# Editing a minibinder against a Sanguibacter VOC domain-containing protein

The target, a VOC domain-containing protein from Sanguibacter: MIFVNLPIADVAASRSFWSTLGYSFNEQFSDENALCLVFSDSIFAMLLQRDFFQSFTDKPVVDARTSAQVLNGLAMTSRAEVDALVDAAVAAGATEPRPAQDQGFMYERGFSDLDGHDWEIMWMDPSAVEPT

The starting design, an 80-residue minibinder: MENVQKFVDLVKEFQPDLEEEAERLKRLLEKYEASGMKDEKIKEEIKELMEELLSVIRMPALIIALKSLAKQFGVKIKFQ

In silico complex, binder last:
């Protein structure tokens, strides 16, 4: 199980954005300072208001709009799901900084969310991950 | 009590050194709920244990979960 903690500016704005993309939240792990974004039963992102995130470290909190540290990958089950998610993200205020990559057996689009965190949305043909 | 069990399960996974305290909290919350949330002695024990846990929990998700339990059971706790 993993909780990936990411700094955000506004919990309500992030809730609106990810809800529009069709995602759910764990309300037990969400309050005015934190939003628990659910990807699966074992994979969560804790979106922490910047001051709350800062309370856990003496290091300067990175501004993801101008500095990249992590690229977050999400696997989809089809090309159409990749397009649907990225199109919805852009319509909700995300940016798409790079062109799509299509190699037949692999399809990828990315977006930068409201706080500049980078999400790589991909599909890979199941036959392309065969043994070897 | 489903939320209480979820909290205990996450403590066991991420901060297992706190397992006994988390199980004790669960037992106190069960007794408090059974009293109709009226037993002030149990409520004070819950408050003290939650504040102790809050001082040693390192994981943001567990901190928020503990705050959510305090709200669910009407227990006011001090943040540190």
């Amino acid at each position: 199980m993993i909780f990936v903690n990411l700094p955000i500016a506004d919990v309500a704005a992030s809730r609106s954005f990810w809800s529009t993309l069709g995602y759910s939240f764990n309300e037990q792990f969400s309050d005015e300072n934190a939003l628990c974004l659910v990807f699966s039963d074992s994979i969560f992102a804790m979106l922490l208001q910047r001051d709350f995130f800062q309370s856990f470290t003496d290091k300067p909190v990175v501004d993801a709009r101008t500095s990249a540290q992590v690229l977050n990958g999400l696997a989809m089950t089809s090309r159409a799901e990749v397009d649907a998610l990225v199109d919805a993200a852009v319509a909700a205020g995300a940016t798409e900084p790079r062109p799509a990559q299509d190699q037949g057996f692999m399809y990828e689009r990315g977006f930068s969310d409201l706080d500049g965190h980078d999400w790589e949305i991909m599909w890979m043909d199941p036959s392309a991950v065969e043994p070897t | 009590m489903e939320n209480v069990q979820k909290f205990v399960d996450l403590v066991k996974e991420f901060q297992p050194d706190l397992e006994e305290e988390a199980e004790r909290l669960k037992r106190l919350l069960e007794k408090y709920e059974a009293s109709g949330m009226k037993d002030e002695k149990i409520k004070e024990e819950i408050k003290e244990l939650m504040e102790e846990l809050l001082s040693v929990i390192r994981m943001p998700a567990l901190i928020i979960a503990l705050k959510s339990l305090a709200k669910q059971f009407g227990v006011k706790i001090k943040f540190q």

All structures here were computed, and every effect on binding is a prediction drawn from them, not a measurement.

## Helices 1 and 4 against the target's Gln28 and Phe3

The first step changed the binder's asparagine 3 to leucine, phenylalanine 7 to histidine and serine 68 to isoleucine, and the design ranked lower than the start. The binder's Asn3 and Ser68 had both hydrogen-bonded to target Gln28. Their hydrocarbon replacements only rested against it, while His7 made no lasting contact. A new hydrogen bond from binder Lys6 to that glutamine apparently did not compensate.

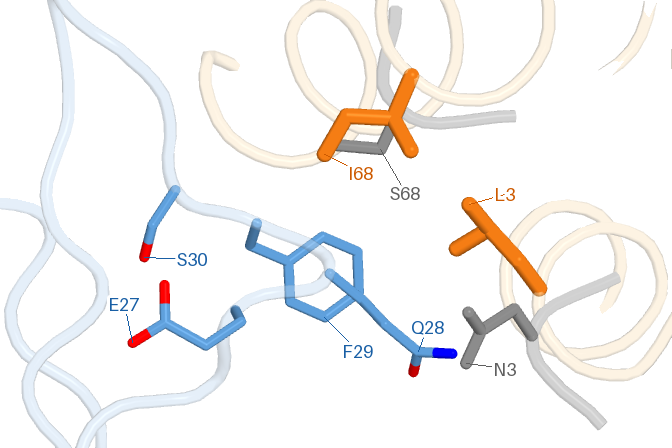
Serine 68 to isoleucine and asparagine 3 to leucine near target Gln28 and Phe29, with old side chains gray, new ones orange and target residues blue. Dashes in these pictures mark polar contacts in a single prediction; the text goes by what most predictions agree on, which may be fewer bonds.

Changing leucine 10 to methionine, phenylalanine 14 to methionine and alanine 61 to glycine was predicted to destabilize the complex severely. In helix 1, Met10 retained the leucine's partners, but Met14 traded target Met1 for Phe29. In helix 4, Gly61 had no side chain to pack against target Phe3 and Met46. Binder Ser68 also lost its hold on target Gln28.

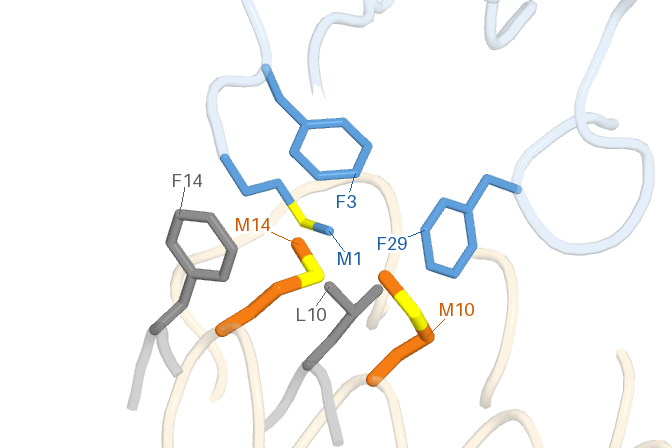
Leucine 10 to methionine and phenylalanine 14 to methionine, with target Met1, Phe3 and Phe29.

Next came lysine 6 to leucine, leucine 10 to glycine and alanine 65 to methionine, which came out far behind in the prediction. Binder Leu10 had covered target Met1, Phe3 and Phe29, and glycine abandoned that hydrophobic patch. Leu6 only grazed target Gln28, and Met65 kept target Phe29 but lost Gln28. The hydrogen bonds from binder Asn3 and Ser68 disappeared too.

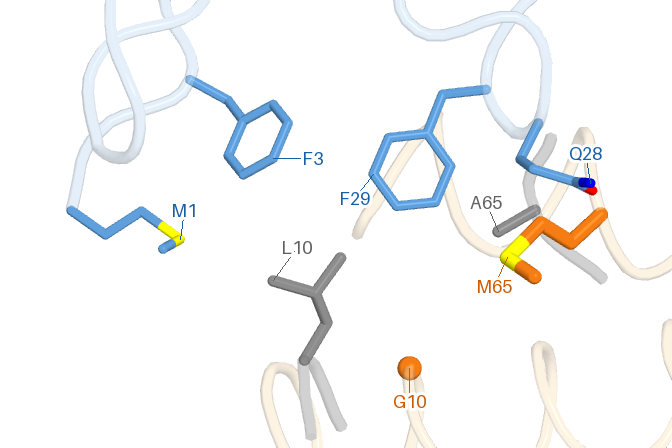
Alanine 65 to methionine and leucine 10 to glycine, with target Met1, Phe3, Gln28 and Phe29.

Predicted binding was sharply reduced by phenylalanine 7 to tyrosine, proline 60 to glutamine and serine 68 to tyrosine. No reliable bound arrangement emerged, so there were no new contacts to read. Binder Pro60 had lain against target Leu48 and Phe56, a surface that may suit a polar glutamine poorly, but any of the edits could have contributed.

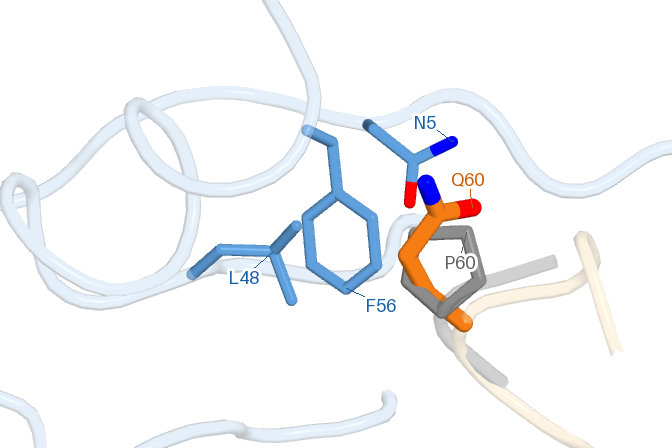
Proline 60 to glutamine, with target Asn5, Leu48 and Phe56.

## The hydrophobic surface around target Phe3, Phe29 and Phe56

With leucine 10 to phenylalanine, isoleucine 64 to tyrosine and alanine 65 to proline, the design ranked lower. Binder Phe10 kept the leucine's partners. Tyr64 hydrogen-bonded to target Asp31 and reached Met46, but gave up Ser30 and Phe52. Pro65, which lacks a backbone NH, may have strained helix 4. Binder Asn3 lost target Gln28, and binder Lys67 lost its salt bridge to target Glu32.

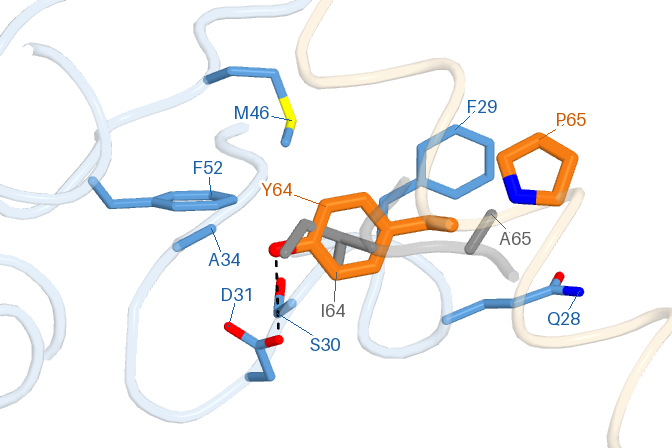
Isoleucine 64 to tyrosine and alanine 65 to proline, with target residues including Phe29, Asp31 and Phe52.

On its own, phenylalanine 14 to leucine was predicted to impair binding greatly. The ring had spanned target Met1 and Phe3, whereas leucine reached only Phe3. Binder Glu13 picked up target Met1, but Ser68 lost its hydrogen bond to the backbone of target Gln28. A broad aromatic side chain here may help seat the whole binder.

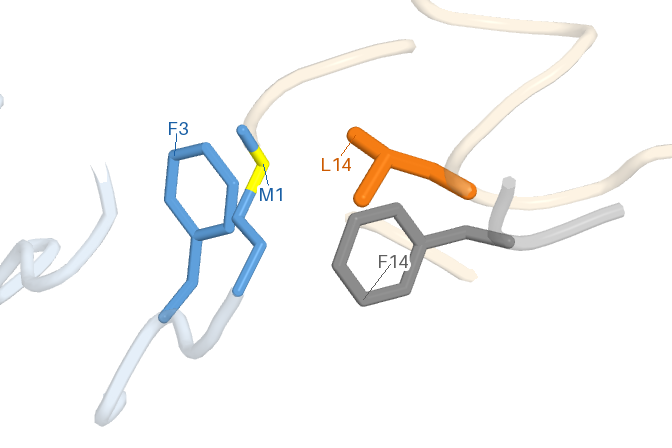
Phenylalanine 14 to leucine, with target Met1 and Phe3.

The step combining asparagine 3 to leucine, proline 60 to leucine and leucine 69 to phenylalanine ranked far lower. The model could not place this binder with confidence. The edits removed an asparagine that had bonded to target Gln28 and a proline that had met target Leu48 and Phe56, and enlarged a marginal side chain. Their effects could not be separated.

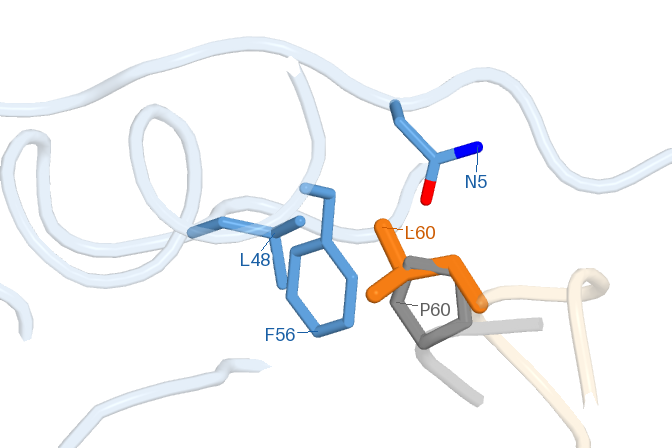
Proline 60 to leucine, with target Asn5, Leu48 and Phe56.

Leucine 10 to glutamate, alanine 61 to glycine and alanine 65 to glycine were together predicted to destabilize the complex heavily. Again the binder's placement was uncertain. A charge facing target Phe3 and Phe29 would probably be costly to bury, and the glycines may have both removed packing and loosened helix 4.

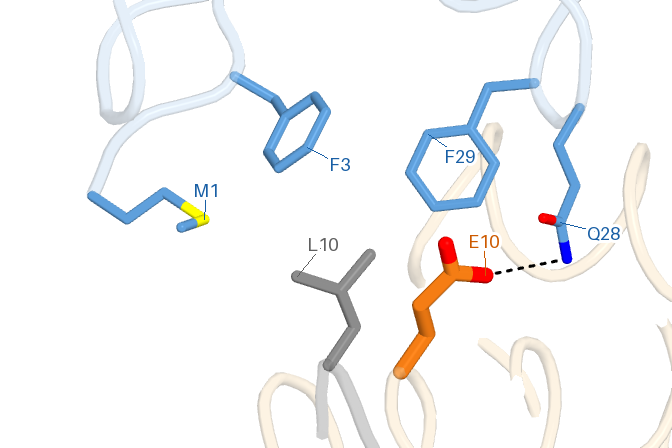
Leucine 10 to glutamate, with target Met1, Phe3, Gln28 and Phe29.

A single edit, alanine 61 to valine, came out ahead in the prediction, and this design replaced the start as the incumbent. Valine kept alanine's contacts with target Phe3 and Met46 and added Phe29. Its branched side chain seemed to fill this hydrophobic space better, consistent with the poor showing of both Gly61 designs. The gain came although binder Met59 lost target Phe3 and binder Ala65 lost target Gln28.

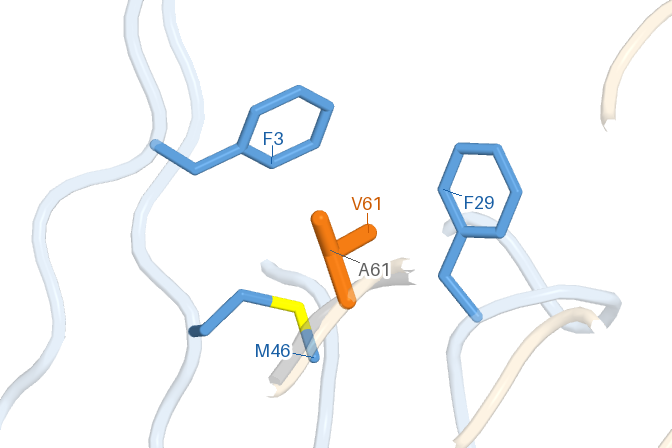
Alanine 61 to valine, with target Phe3, Phe29 and Met46.

## Binder position 64 and the surrounding helices

Predicted binding was essentially unchanged by isoleucine 64 to valine, so the incumbent stayed. The shorter side chain let go of target Ala34 but still met Phe29, Ser30, Asp31 and Phe52. Isoleucine's extra reach appeared dispensable.

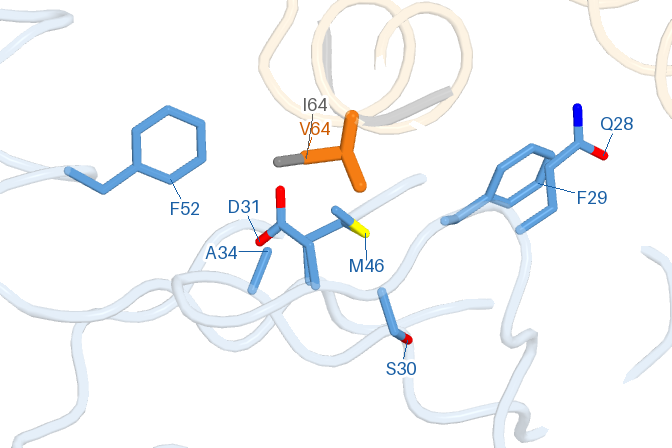
Isoleucine 64 to valine, with target residues including Phe29, Ala34 and Phe52.

Tyrosine 32 to leucine, in the binder's helix 2, ranked about level with the incumbent and was not kept. Neither side chain made a steady contact with the target.

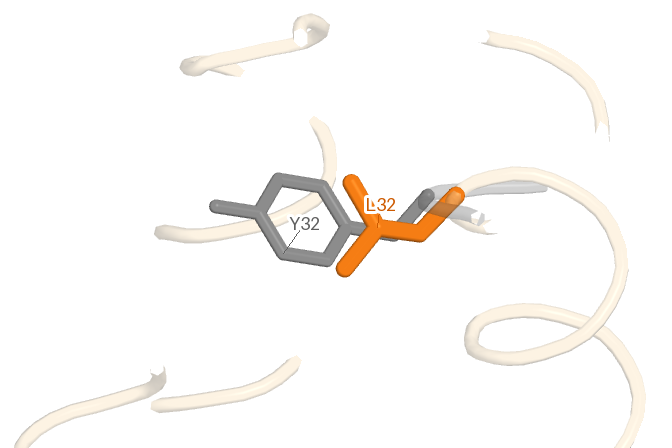
Tyrosine 32 to leucine, with no target residue near enough to draw.

Changing isoleucine 46 to serine in the binder's helix 3 also left predicted binding about the same, and the edit was dropped. This position did not engage the target before or after. An unchanged binding prediction does not show that such a swap is harmless to folding.

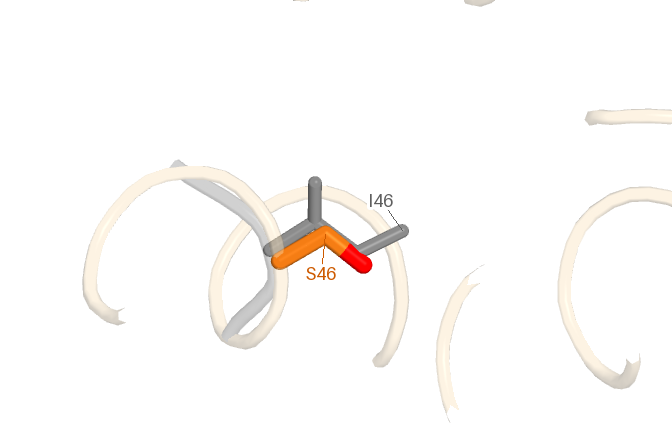
Isoleucine 46 to serine, with no target residue within drawing range.

Lysine 6 to valine, isoleucine 64 to valine and phenylalanine 79 to tyrosine were predicted to improve binding, and all three passed into the new incumbent. Binder Lys6 had only brushed target Gln28, whereas Val6 packed against both Gln28 and Phe29. Val64 behaved as before, and Tyr79 came lightly against target Phe52. Since Val64 alone had been neutral, the new packing at position 6 was a plausible source of the gain, though it was never isolated.

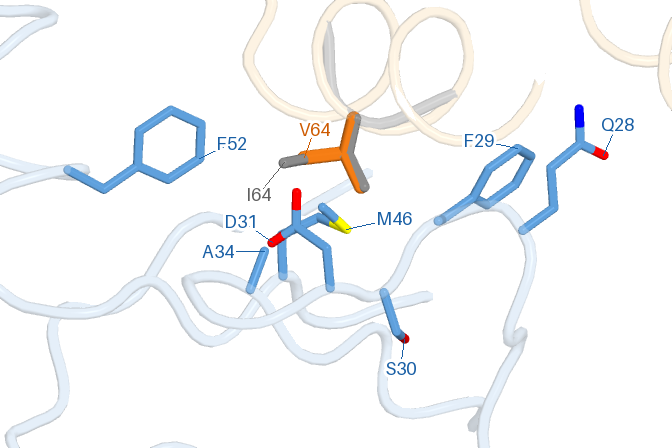
Isoleucine 64 to valine, with target residues including Phe29, Asp31 and Phe52.

## Binder positions 60 and 10

The design carrying glutamate 13 to glutamine, methionine 59 to asparagine and proline 60 to valine fell far behind the incumbent in the prediction. Gln13 remained marginal, and Asn59 lost the methionine's light touch on target Phe56. Val60 kept target Leu48 and Phe56 and added Asn5. Further along, binder Val64 lost target Asp31, and binder Lys67 lost its salt bridge to target Glu32. Altering the start of helix 4, a favorable place for proline, may have shifted the helix.

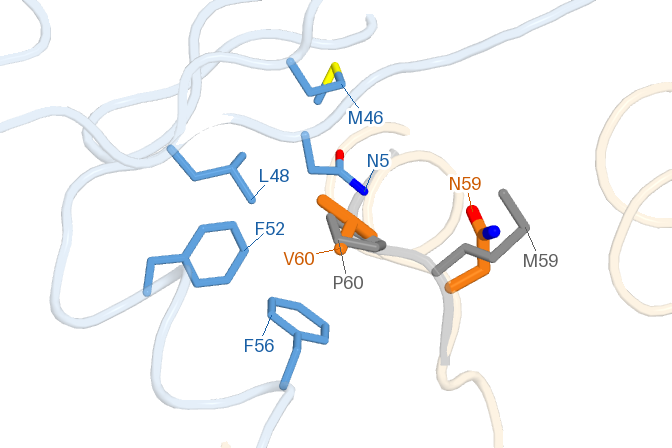
Proline 60 to valine and methionine 59 to asparagine, with target residues including Asn5, Leu48 and Phe56.

Leucine 10 to tyrosine ranked lower than the incumbent. Tyrosine kept the leucine's contacts with target Phe3 and Phe29 and also reached Met1, so lost contacts did not explain the result. Its bulk or polar hydroxyl may have fitted the site poorly.

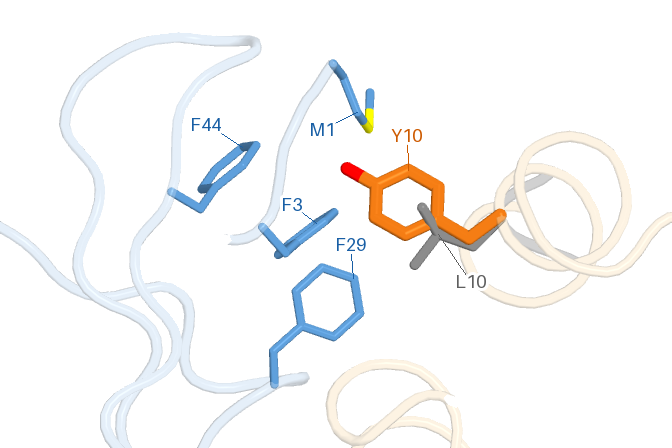
Leucine 10 to tyrosine, with target Met1, Phe3, Phe29 and Phe44.

Predicted binding was also reduced by leucine 10 to valine. The shorter side chain scarcely reached target Phe3 and Phe29, and binder Val6 lost target Gln28. Taken with the tyrosine result, this suggested a site that needs a nonpolar side chain of about leucine's size and shape.

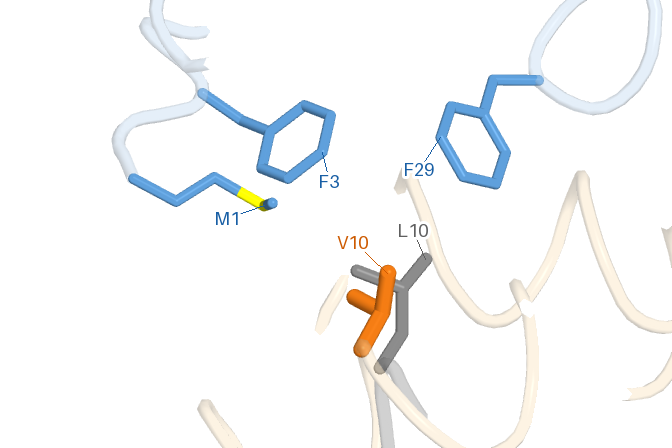
Leucine 10 to valine, with target Met1, Phe3 and Phe29.

## The interface as a whole

The best design carried lysine 6 to valine, alanine 61 to valine, isoleucine 64 to valine and phenylalanine 79 to tyrosine. It ranked far higher than the start, with a confidently predicted interface.

Its sequence: MENVQVFVDLVKEFQPDLEEEAERLKRLLEKYEASGMKDEKIKEEIKELMEELLSVIRMPVLIVALKSLAKQFGVKIKYQ

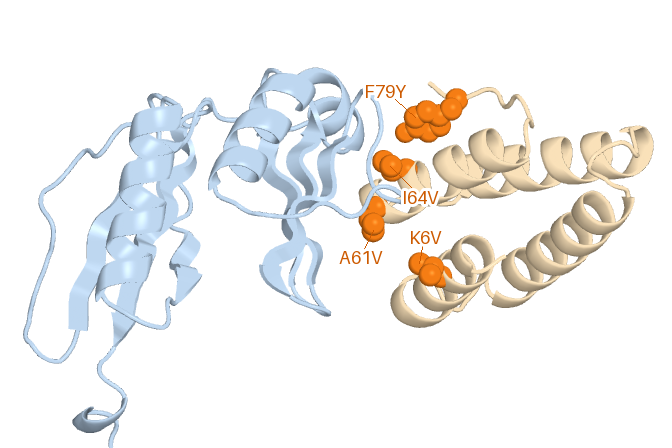
The final complex, with the target pale blue, the binder pale orange and side chains that differ from the start as orange spheres.

The predictions favored closely fitted hydrophobic side chains from binder helices 1 and 4 around target Phe3 and Phe29: leucine at 10, phenylalanine at 14 and valine at 61, probably helped by valine at 6. Either isoleucine or valine served at 64. Binder Pro60 and Ile63 covered target Phe56, and Ala65 sat against target Phe29. Among the polar contacts, the best design retained hydrogen bonds from binder Asn3 and Ser68 to target Gln28, and salt bridges from binder Lys67 to target Asp31 and Glu32.

The predictions argued most directly against leucine at 14 and tyrosine or valine at 10. With less certainty, because the edits came in groups, they also disfavored glycine or a charge in the hydrophobic center, proline within helix 4, and replacing the binder's Pro60, Asn3 or Ser68.